# Designing a helical minibinder against FliH/HrpE

The target is a flagellar assembly protein FliH/type III secretion system HrpE domain-containing protein, possibly just one domain of it: MGQSLLTLALDIAQQVVRTTLAEQPETVAAAVRDVLHINPSAGGQLRLWANPDDIELIRLHLADELKEGHWRVLADESIARGGCRAETPFGDIDATLQTRWRRVAASLGRNGPWEEPA

The starting design is a 77-residue minibinder: SNEHFKILKSVFLEAYKKYAKKHGIPPDDLEVVVKLVGMVLRAFLKTMPKEVQEIVKNNPKIQELIKELEELVKEFQ

Computed backbone of the complex, before any changes:
Amino acid sequence: MGQSLLTLALDIAQQVVRTTLAEQPETVAAAVRDVLHINPSAGGQLRLWANPDDIELIRLHLADELKEGHWRVLADESIARGGCRAETPFGDIDATLQTRWRRVAASLGRNGPWEEPA
Amino acid sequence: SNEHFKILKSVFLEAYKKYAKKHGIPPDDLEVVVKLVGMVLRAFLKTMPKEVQEIVKNNPKIQELIKELEELVKEFQ
């Protein structure tokens, strides 16, 4: 089994994830809620970055959590749909699909030197 | 369920045709690629938050999609 077959499989799987997860508002809301669960009781600056196409969904489904935590929601085209990034006084949280995908690719690399997937 | 299978199969076939044409991959390797796709999808789900995993676990339509992908793998044997 060559590296080209694994590369193809990773690309196909990525397209499936994009298509099926991006069409699941409940899934997007759950992924973002996981990040918002960080309690900023100190009241510092909290910024949540997400894909422009997810912004209204996030504001609609998580309005109470965003207001209660004083989160500012911002658009970033470089973040794939279904993921987000948070800036908090305690550090940054990278919950993007790109980072999760990189972890999967690494876990499948028996040879280790396999280069970055999509 | 049948509609979700058609969508998943369509996405897979379009991506496969694009890569196979570009890289000259023989049709006999299709079964291997389908099995690898299923493996990658399951591994990716494990990286998601527990709430997302529970949504997928408890959603009959998503479970049917996963099952239909596995049946697609069998069709290429």

The site centers on a largely hydrophobic helical stretch of the target, including L5, L8, A9, I12, A13, V16 and V17. The binder's first two helices lie against it, and the second also reaches target R100, W101 and V104. The binder's third helix and the loop before it cover a more polar patch, from target E26 to D34. All structures here are computed models, and every outcome is a prediction drawn from them rather than a measurement. Each round is compared with the working design, the best sequence up to that point.

Round 1. F44→H + E51→Y is predicted to be strongly deleterious. In the starting design, F44 on helix 2 sits among target V17, R100, W101 and V104, while E51 on helix 3 forms a salt bridge with target R33. Histidine is smaller and more polar than phenylalanine, and tyrosine lacks glutamate's charge. Either could matter, but the variant cannot be placed reliably on the target.

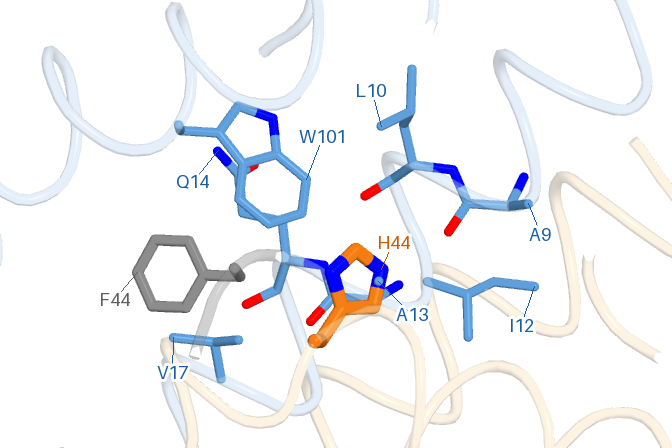
F44→H is overlaid on the earlier pose, with the old side chain gray, the new one orange, and target residues including A13, V17 and W101 blue. Throughout, dashed lines are the polar contacts of just the one model drawn; the discussion ignores those that don't recur across predictions.

Round 2. Y16→I + V37→A + L41→M + F44→E comes out far behind in the prediction, with no dependable binding arrangement. Binder V37, L41 and F44 form a ridge along helix 2 that follows the target from A9 to V17, whereas binder Y16 is peripheral. Shortening V37 and putting a charge in the mostly nonpolar surroundings of F44 are both plausible costs.

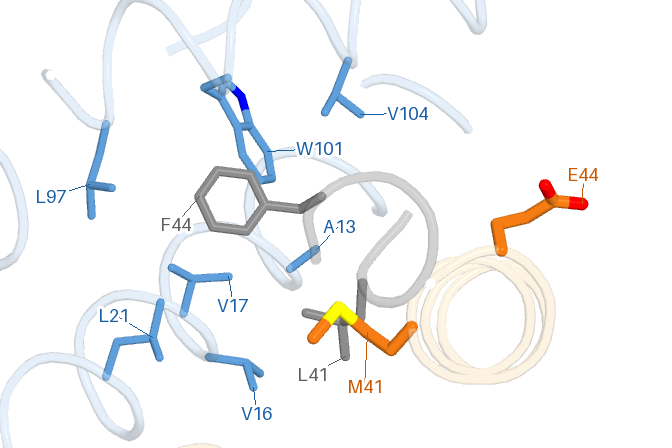
F44→E and L41→M are overlaid on the earlier pose near target A13, V16, V17 and W101.

Round 3. Y16→V + V32→I + L36→M + F44→L is far inferior by the score. Binder V32 and L36 originally rest against target L5, but the new contacts are too uncertain to read. Every replacement is hydrophobic, which suggests that shape matters too. Leucine, for example, may not fill the space that the flat F44 ring occupies beside target W101.

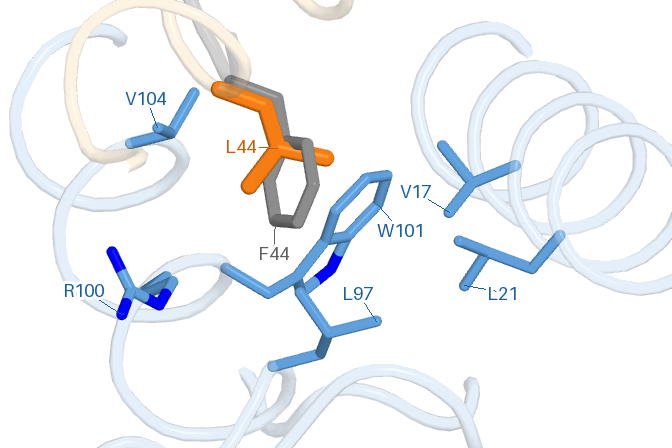
F44→L is shown among target V17, R100, W101 and V104.

Round 4. V33→L + V40→L + F44→Y + L65→F is predicted to be neutral and is not kept. Binder L33 adds target L5 and I12 to its contacts, while L40 trades target W101 for A9. Binder Y44 keeps the ring's neighbors and hydrogen-bonds to the backbone of target L97, and binder F65 reaches target V16. Meanwhile, binder L36 and M48 lose target L5 and L97, respectively, so gains and losses may cancel.

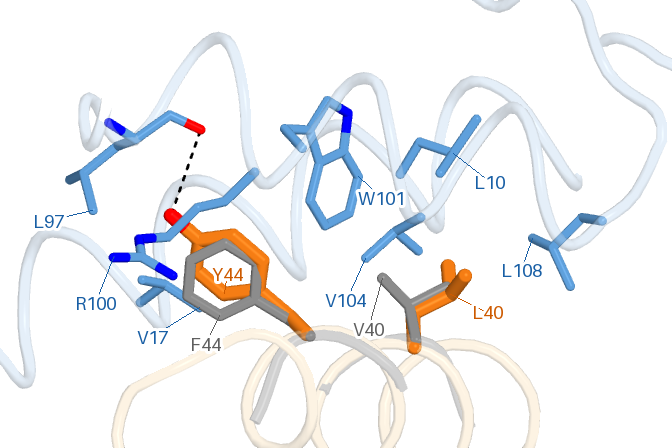
F44→Y and V40→L appear with target L10, L97, R100 and W101.

Round 5. I25→L + L36→A + V52→I + I55→L falls far behind in the prediction and leaves the binder's position unresolved. Alanine removes most of a side chain that covered target L5 and A9. On helix 3, the substitutions at 52 and 55 reshape the surface facing target E26, T27, A30 and A31. The damage could come from either end of the interface.

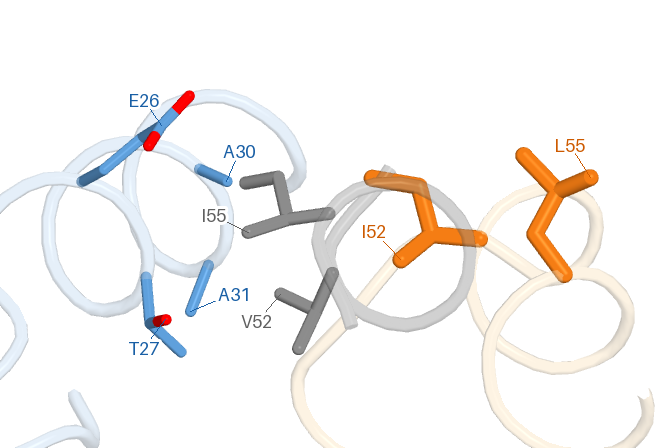
V52→I and I55→L are overlaid on the earlier pose beside target E26, T27, A30 and A31.

Round 6. Y16→W + D29→I + L36→V + I55→K is predicted to be highly deleterious, and no trustworthy complex emerges. Binder D29 and L36 both touch target L5 in the working design. Their replacements branch close to the backbone, which might suit helix 2 poorly, while lysine puts a charge where binder I55 lay against target E26. No single cause can be identified.

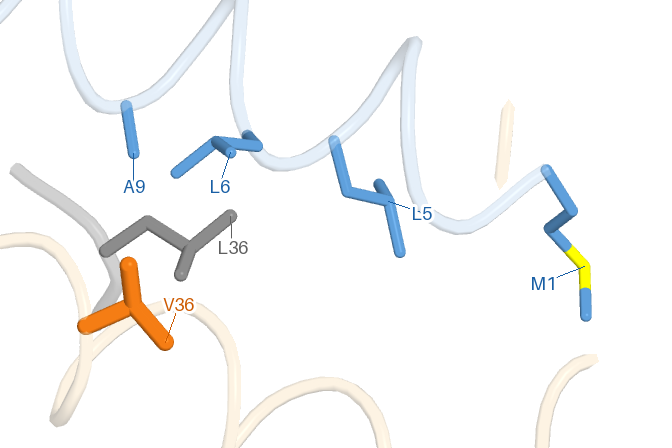
L36→V is shown next to target L5, L6 and A9.

Round 7. V11→N + Y19→K + V32→W + M48→Q is markedly inferior by the score, again without a reliable placement. Binder Y19 had lain against target L8 and D11, and binder M48 against target L97 and R100. Polar replacements may weaken that packing, and tryptophan may be too bulky for the spot beside target L5.

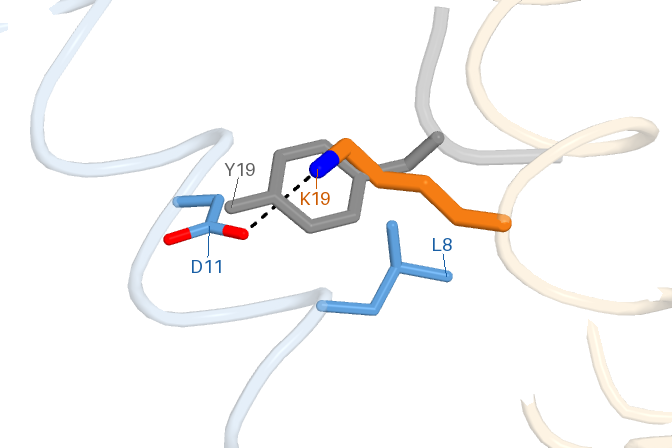
Y19→K appears alongside target L8 and D11.

Round 8. I7→R + V33→L comes out ahead in the prediction and becomes the working design. Binder V33 touched target L8 and A9, and the longer leucine also reaches target L5 and I12, as it did in round 4. Fuller coverage of this nonpolar surface is the likely explanation. Binder position 7 makes no consistent contact before or after, although an indirect contribution from arginine remains possible.

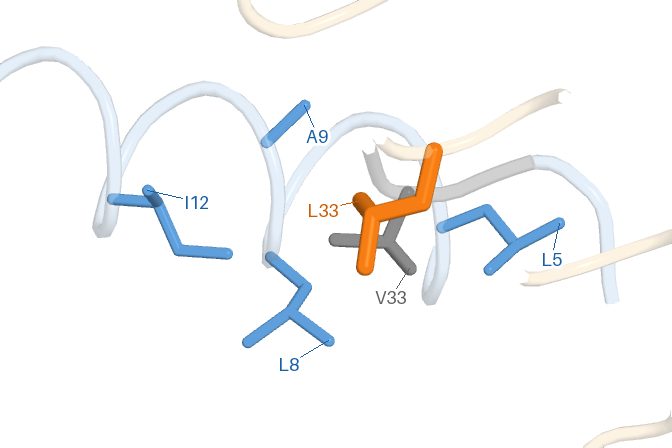
V33→L is shown with target L5, L8, A9 and I12.

Round 9. I55→M + L65→Q is predicted to be deleterious. Binder position 55 loses its hold on target E26 and T27, while Q65 on helix 4 only grazes target T20 and Q24. The whole binder shifts, gaining helix 1 contacts around target Q15, V16 and T19 but separating binder Y19 from target L8. The cost may lie in this rearrangement rather than in one side chain's fit.

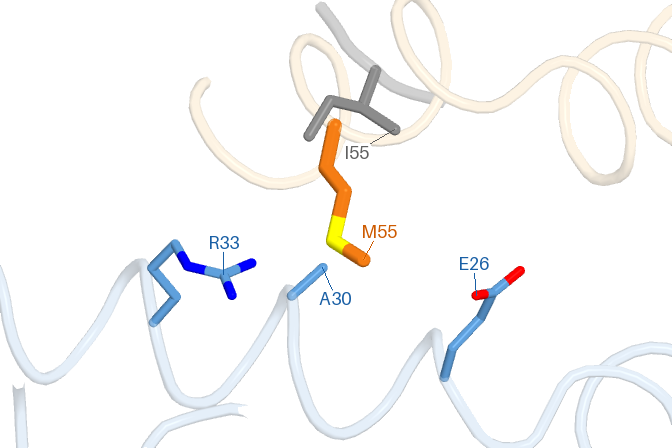
I55→M is shown near target E26, A30 and R33, with the old binder overlaid on the new pose.

Round 10. A15→K + Y16→W + A20→S + L41→M is superior by the score, and the whole set carries forward. Binder A15 had no stable contact in the working design, but lysine lies against target L8 and forms a salt bridge with target D11. That pairing is an appealing explanation, though it is not tested alone. Binder M41 retains target A13 and V16, while W16 and S20 make no lasting contact. Elsewhere, binder I55 gains a backbone hydrogen bond to target Q24.

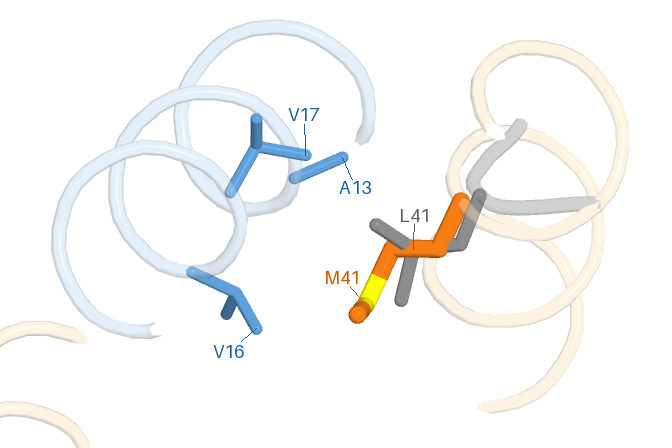
L41→M appears beside target A13, V16 and V17.

Round 11. D29→E + I55→M comes out level in the prediction, so the working design stands. Binder E29 still touches target L5, and M55 preserves both the packing against target E26 and T27 and the backbone hydrogen bond to target Q24. Methionine can apparently serve here, which suggests that the setback in round 9 depended on Q65 or the surrounding sequence.

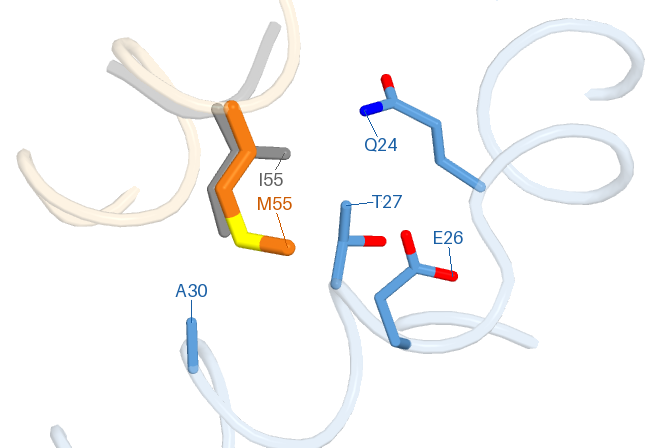
I55→M is shown with target Q24, E26 and T27.

Round 12. F44→A + I55→N is predicted to be severely deleterious, yielding no credible docked structure. Alanine removes the ring that sat between target V17 and W101, and asparagine puts a short polar group where isoleucine met target E26 and T27. An emptied pocket at 44 would fit the earlier results, although the two effects cannot be separated.

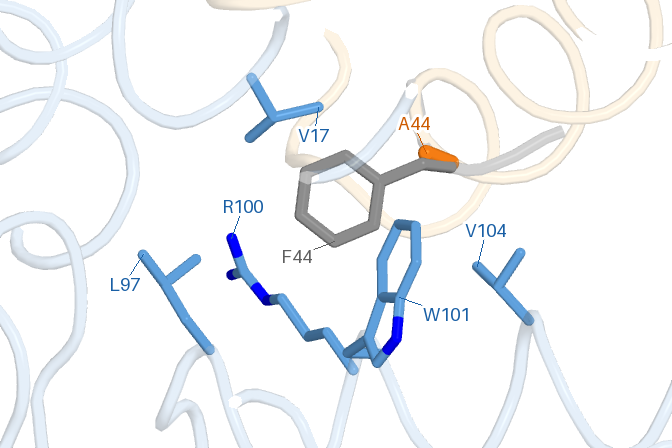
F44→A is surrounded by target V17, L97, R100, W101 and V104.

Round 13. Y19→M + M41→I + I55→H + V56→Y is inferior by the score. Binder M19 loses target L5, and H55 loses target T27 and the hydrogen bond to Q24, while I41 keeps its predecessor's partners. Binder Y56 gains contact with target L21 and a hydrogen bond to the backbone of target T20, but these additions seem insufficient to offset the losses.

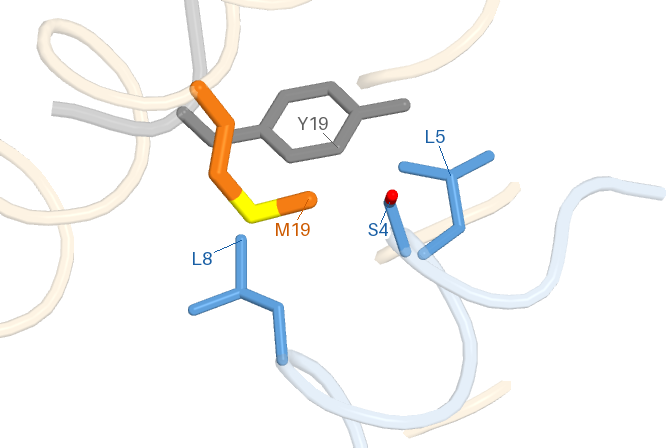
Y19→M appears next to target S4, L5 and L8.

Round 14. With K15→H + F44→Y, the design comes out far behind in the prediction. Histidine, shorter and mostly uncharged, gives up the salt bridge to target D11 and the contact with target L8. Binder Y44 stays in its pocket and again bonds to the backbone of target L97. Because tyrosine was part of a neutral set in round 4, losing lysine is the likelier cause, though that set could have masked a cost.

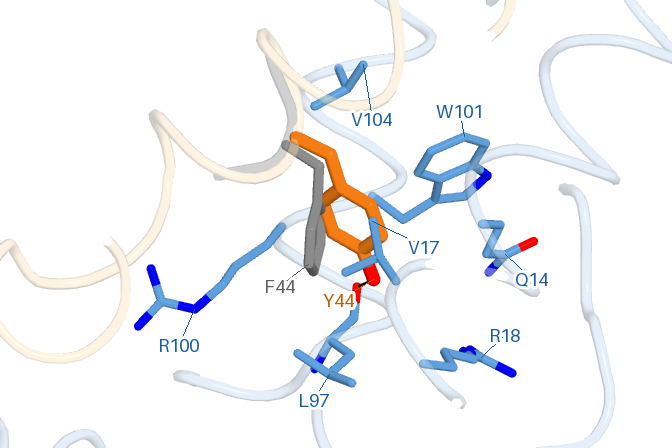
F44→Y is shown among target Q14, V17, L97, R100 and W101.

Round 15. V37→F + M39→L + V40→I + P49→A is greatly inferior by the score. Binder F37 exchanges target A9 for V16, I40 adds target A9 and L108, and A49 loses target D34. Binder position 39 contributes little contact either way. A large ring may fit poorly opposite the target's small alanines, and removing proline may loosen the loop before helix 3.

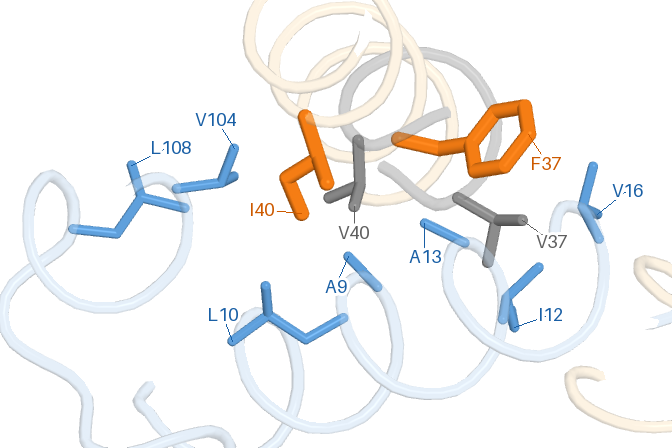
V40→I and V37→F appear with target A9, I12, A13, V16 and L108.

Round 16. R7→I + K15→A + L33→V + M41→L is predicted to be strongly deleterious, with no well-defined complex. These reversions remove the lysine that paired with target D11 and shorten the leucine that spanned target L5 to I12. Only binder W16 and S20 still differ from the start, so those two appear unable to sustain the earlier gains by themselves.

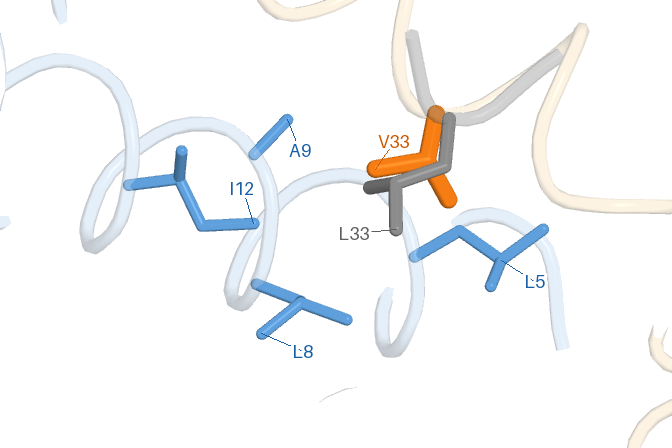
L33→V is shown against target L5, L8, A9 and I12.

Round 17. I25→L + L30→F + L36→Q + V40→I is predicted to be beneficial and is adopted. Binder I40 keeps target L10, A13 and W101 and adds A9 and L108, plausibly filling the space better than valine. Binder Q36 retains only target L6, L25 just brushes target L5, and F30 has no regular partner. Binder Y19 also gains a hydrogen bond to the backbone of target S4. Since I40 made the same contacts in round 15, the accompanying substitutions evidently matter.

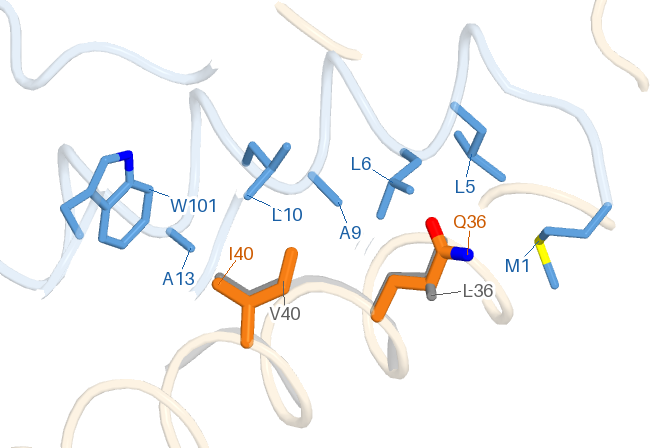
V40→I and L36→Q are shown with target L6, A9, L10, A13 and W101.

Round 18. F12→V + Y19→Q + I55→E + L65→M comes out behind in the prediction. Binder Q19 keeps target L8 but loses S4 and L5, and binder E55 disengages from target Q24 and T27, perhaps repelled by the nearby target E23 and E26. Binder V12 still meets target I12. Binder M65 newly reaches target V16 and T20, apparently without making up the difference.

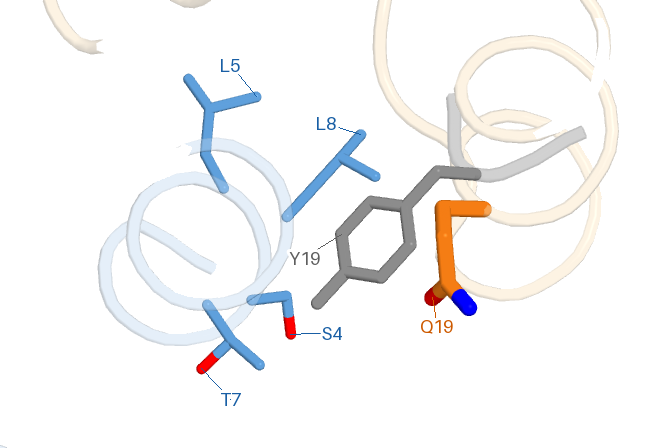
Y19→Q appears beside target S4, L5 and L8.

The best design overall comes from round 17 and is far superior to the start by the score. It carries I7→R + A15→K + Y16→W + A20→S + I25→L + L30→F + V33→L + L36→Q + V40→I + L41→M, and its interface is modeled with confidence.

Its sequence is: SNEHFKRLKSVFLEKWKKYSKKHGLPPDDFEVLVKQVGMIMRAFLKTMPKEVQEIVKNNPKIQELIKELEELVKEFQ

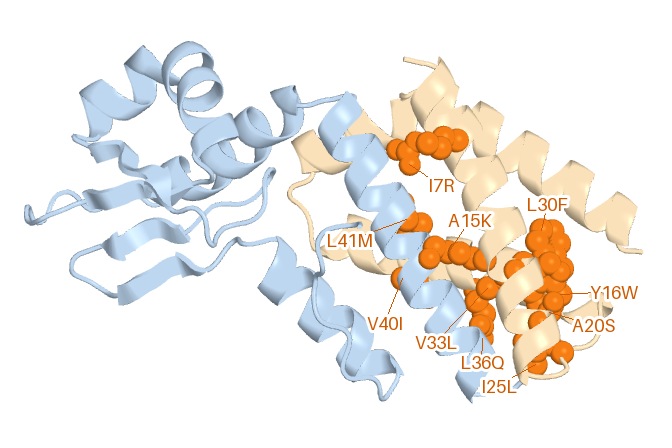
The final complex shows the target in pale blue and the binder in pale orange, with side chains that differ from the start as orange spheres.

For this target, the predictions favor a closely fitted hydrophobic ridge on binder helix 2. That means leucine at 33 spanning target L5 to I12, a compact valine at 37, isoleucine at 40 reaching target W101 and L108, methionine at 41, and phenylalanine at 44 between target V17 and W101. On helix 1, they favor lysine at 15 to pair with target D11 and tyrosine at 19 to cover target S4, L5 and L8.

Around helix 3, the favored design keeps P49, the salt bridge from E51 to target R33, and a nonpolar side chain at 55. The predictions argue against polar replacements at 55, a bulky ring at 37, and giving up K15, Y19 or the six-membered aromatic ring at 44. Because substitutions always came in groups, each of these preferences is an inference, best supported where the same pattern recurs across rounds.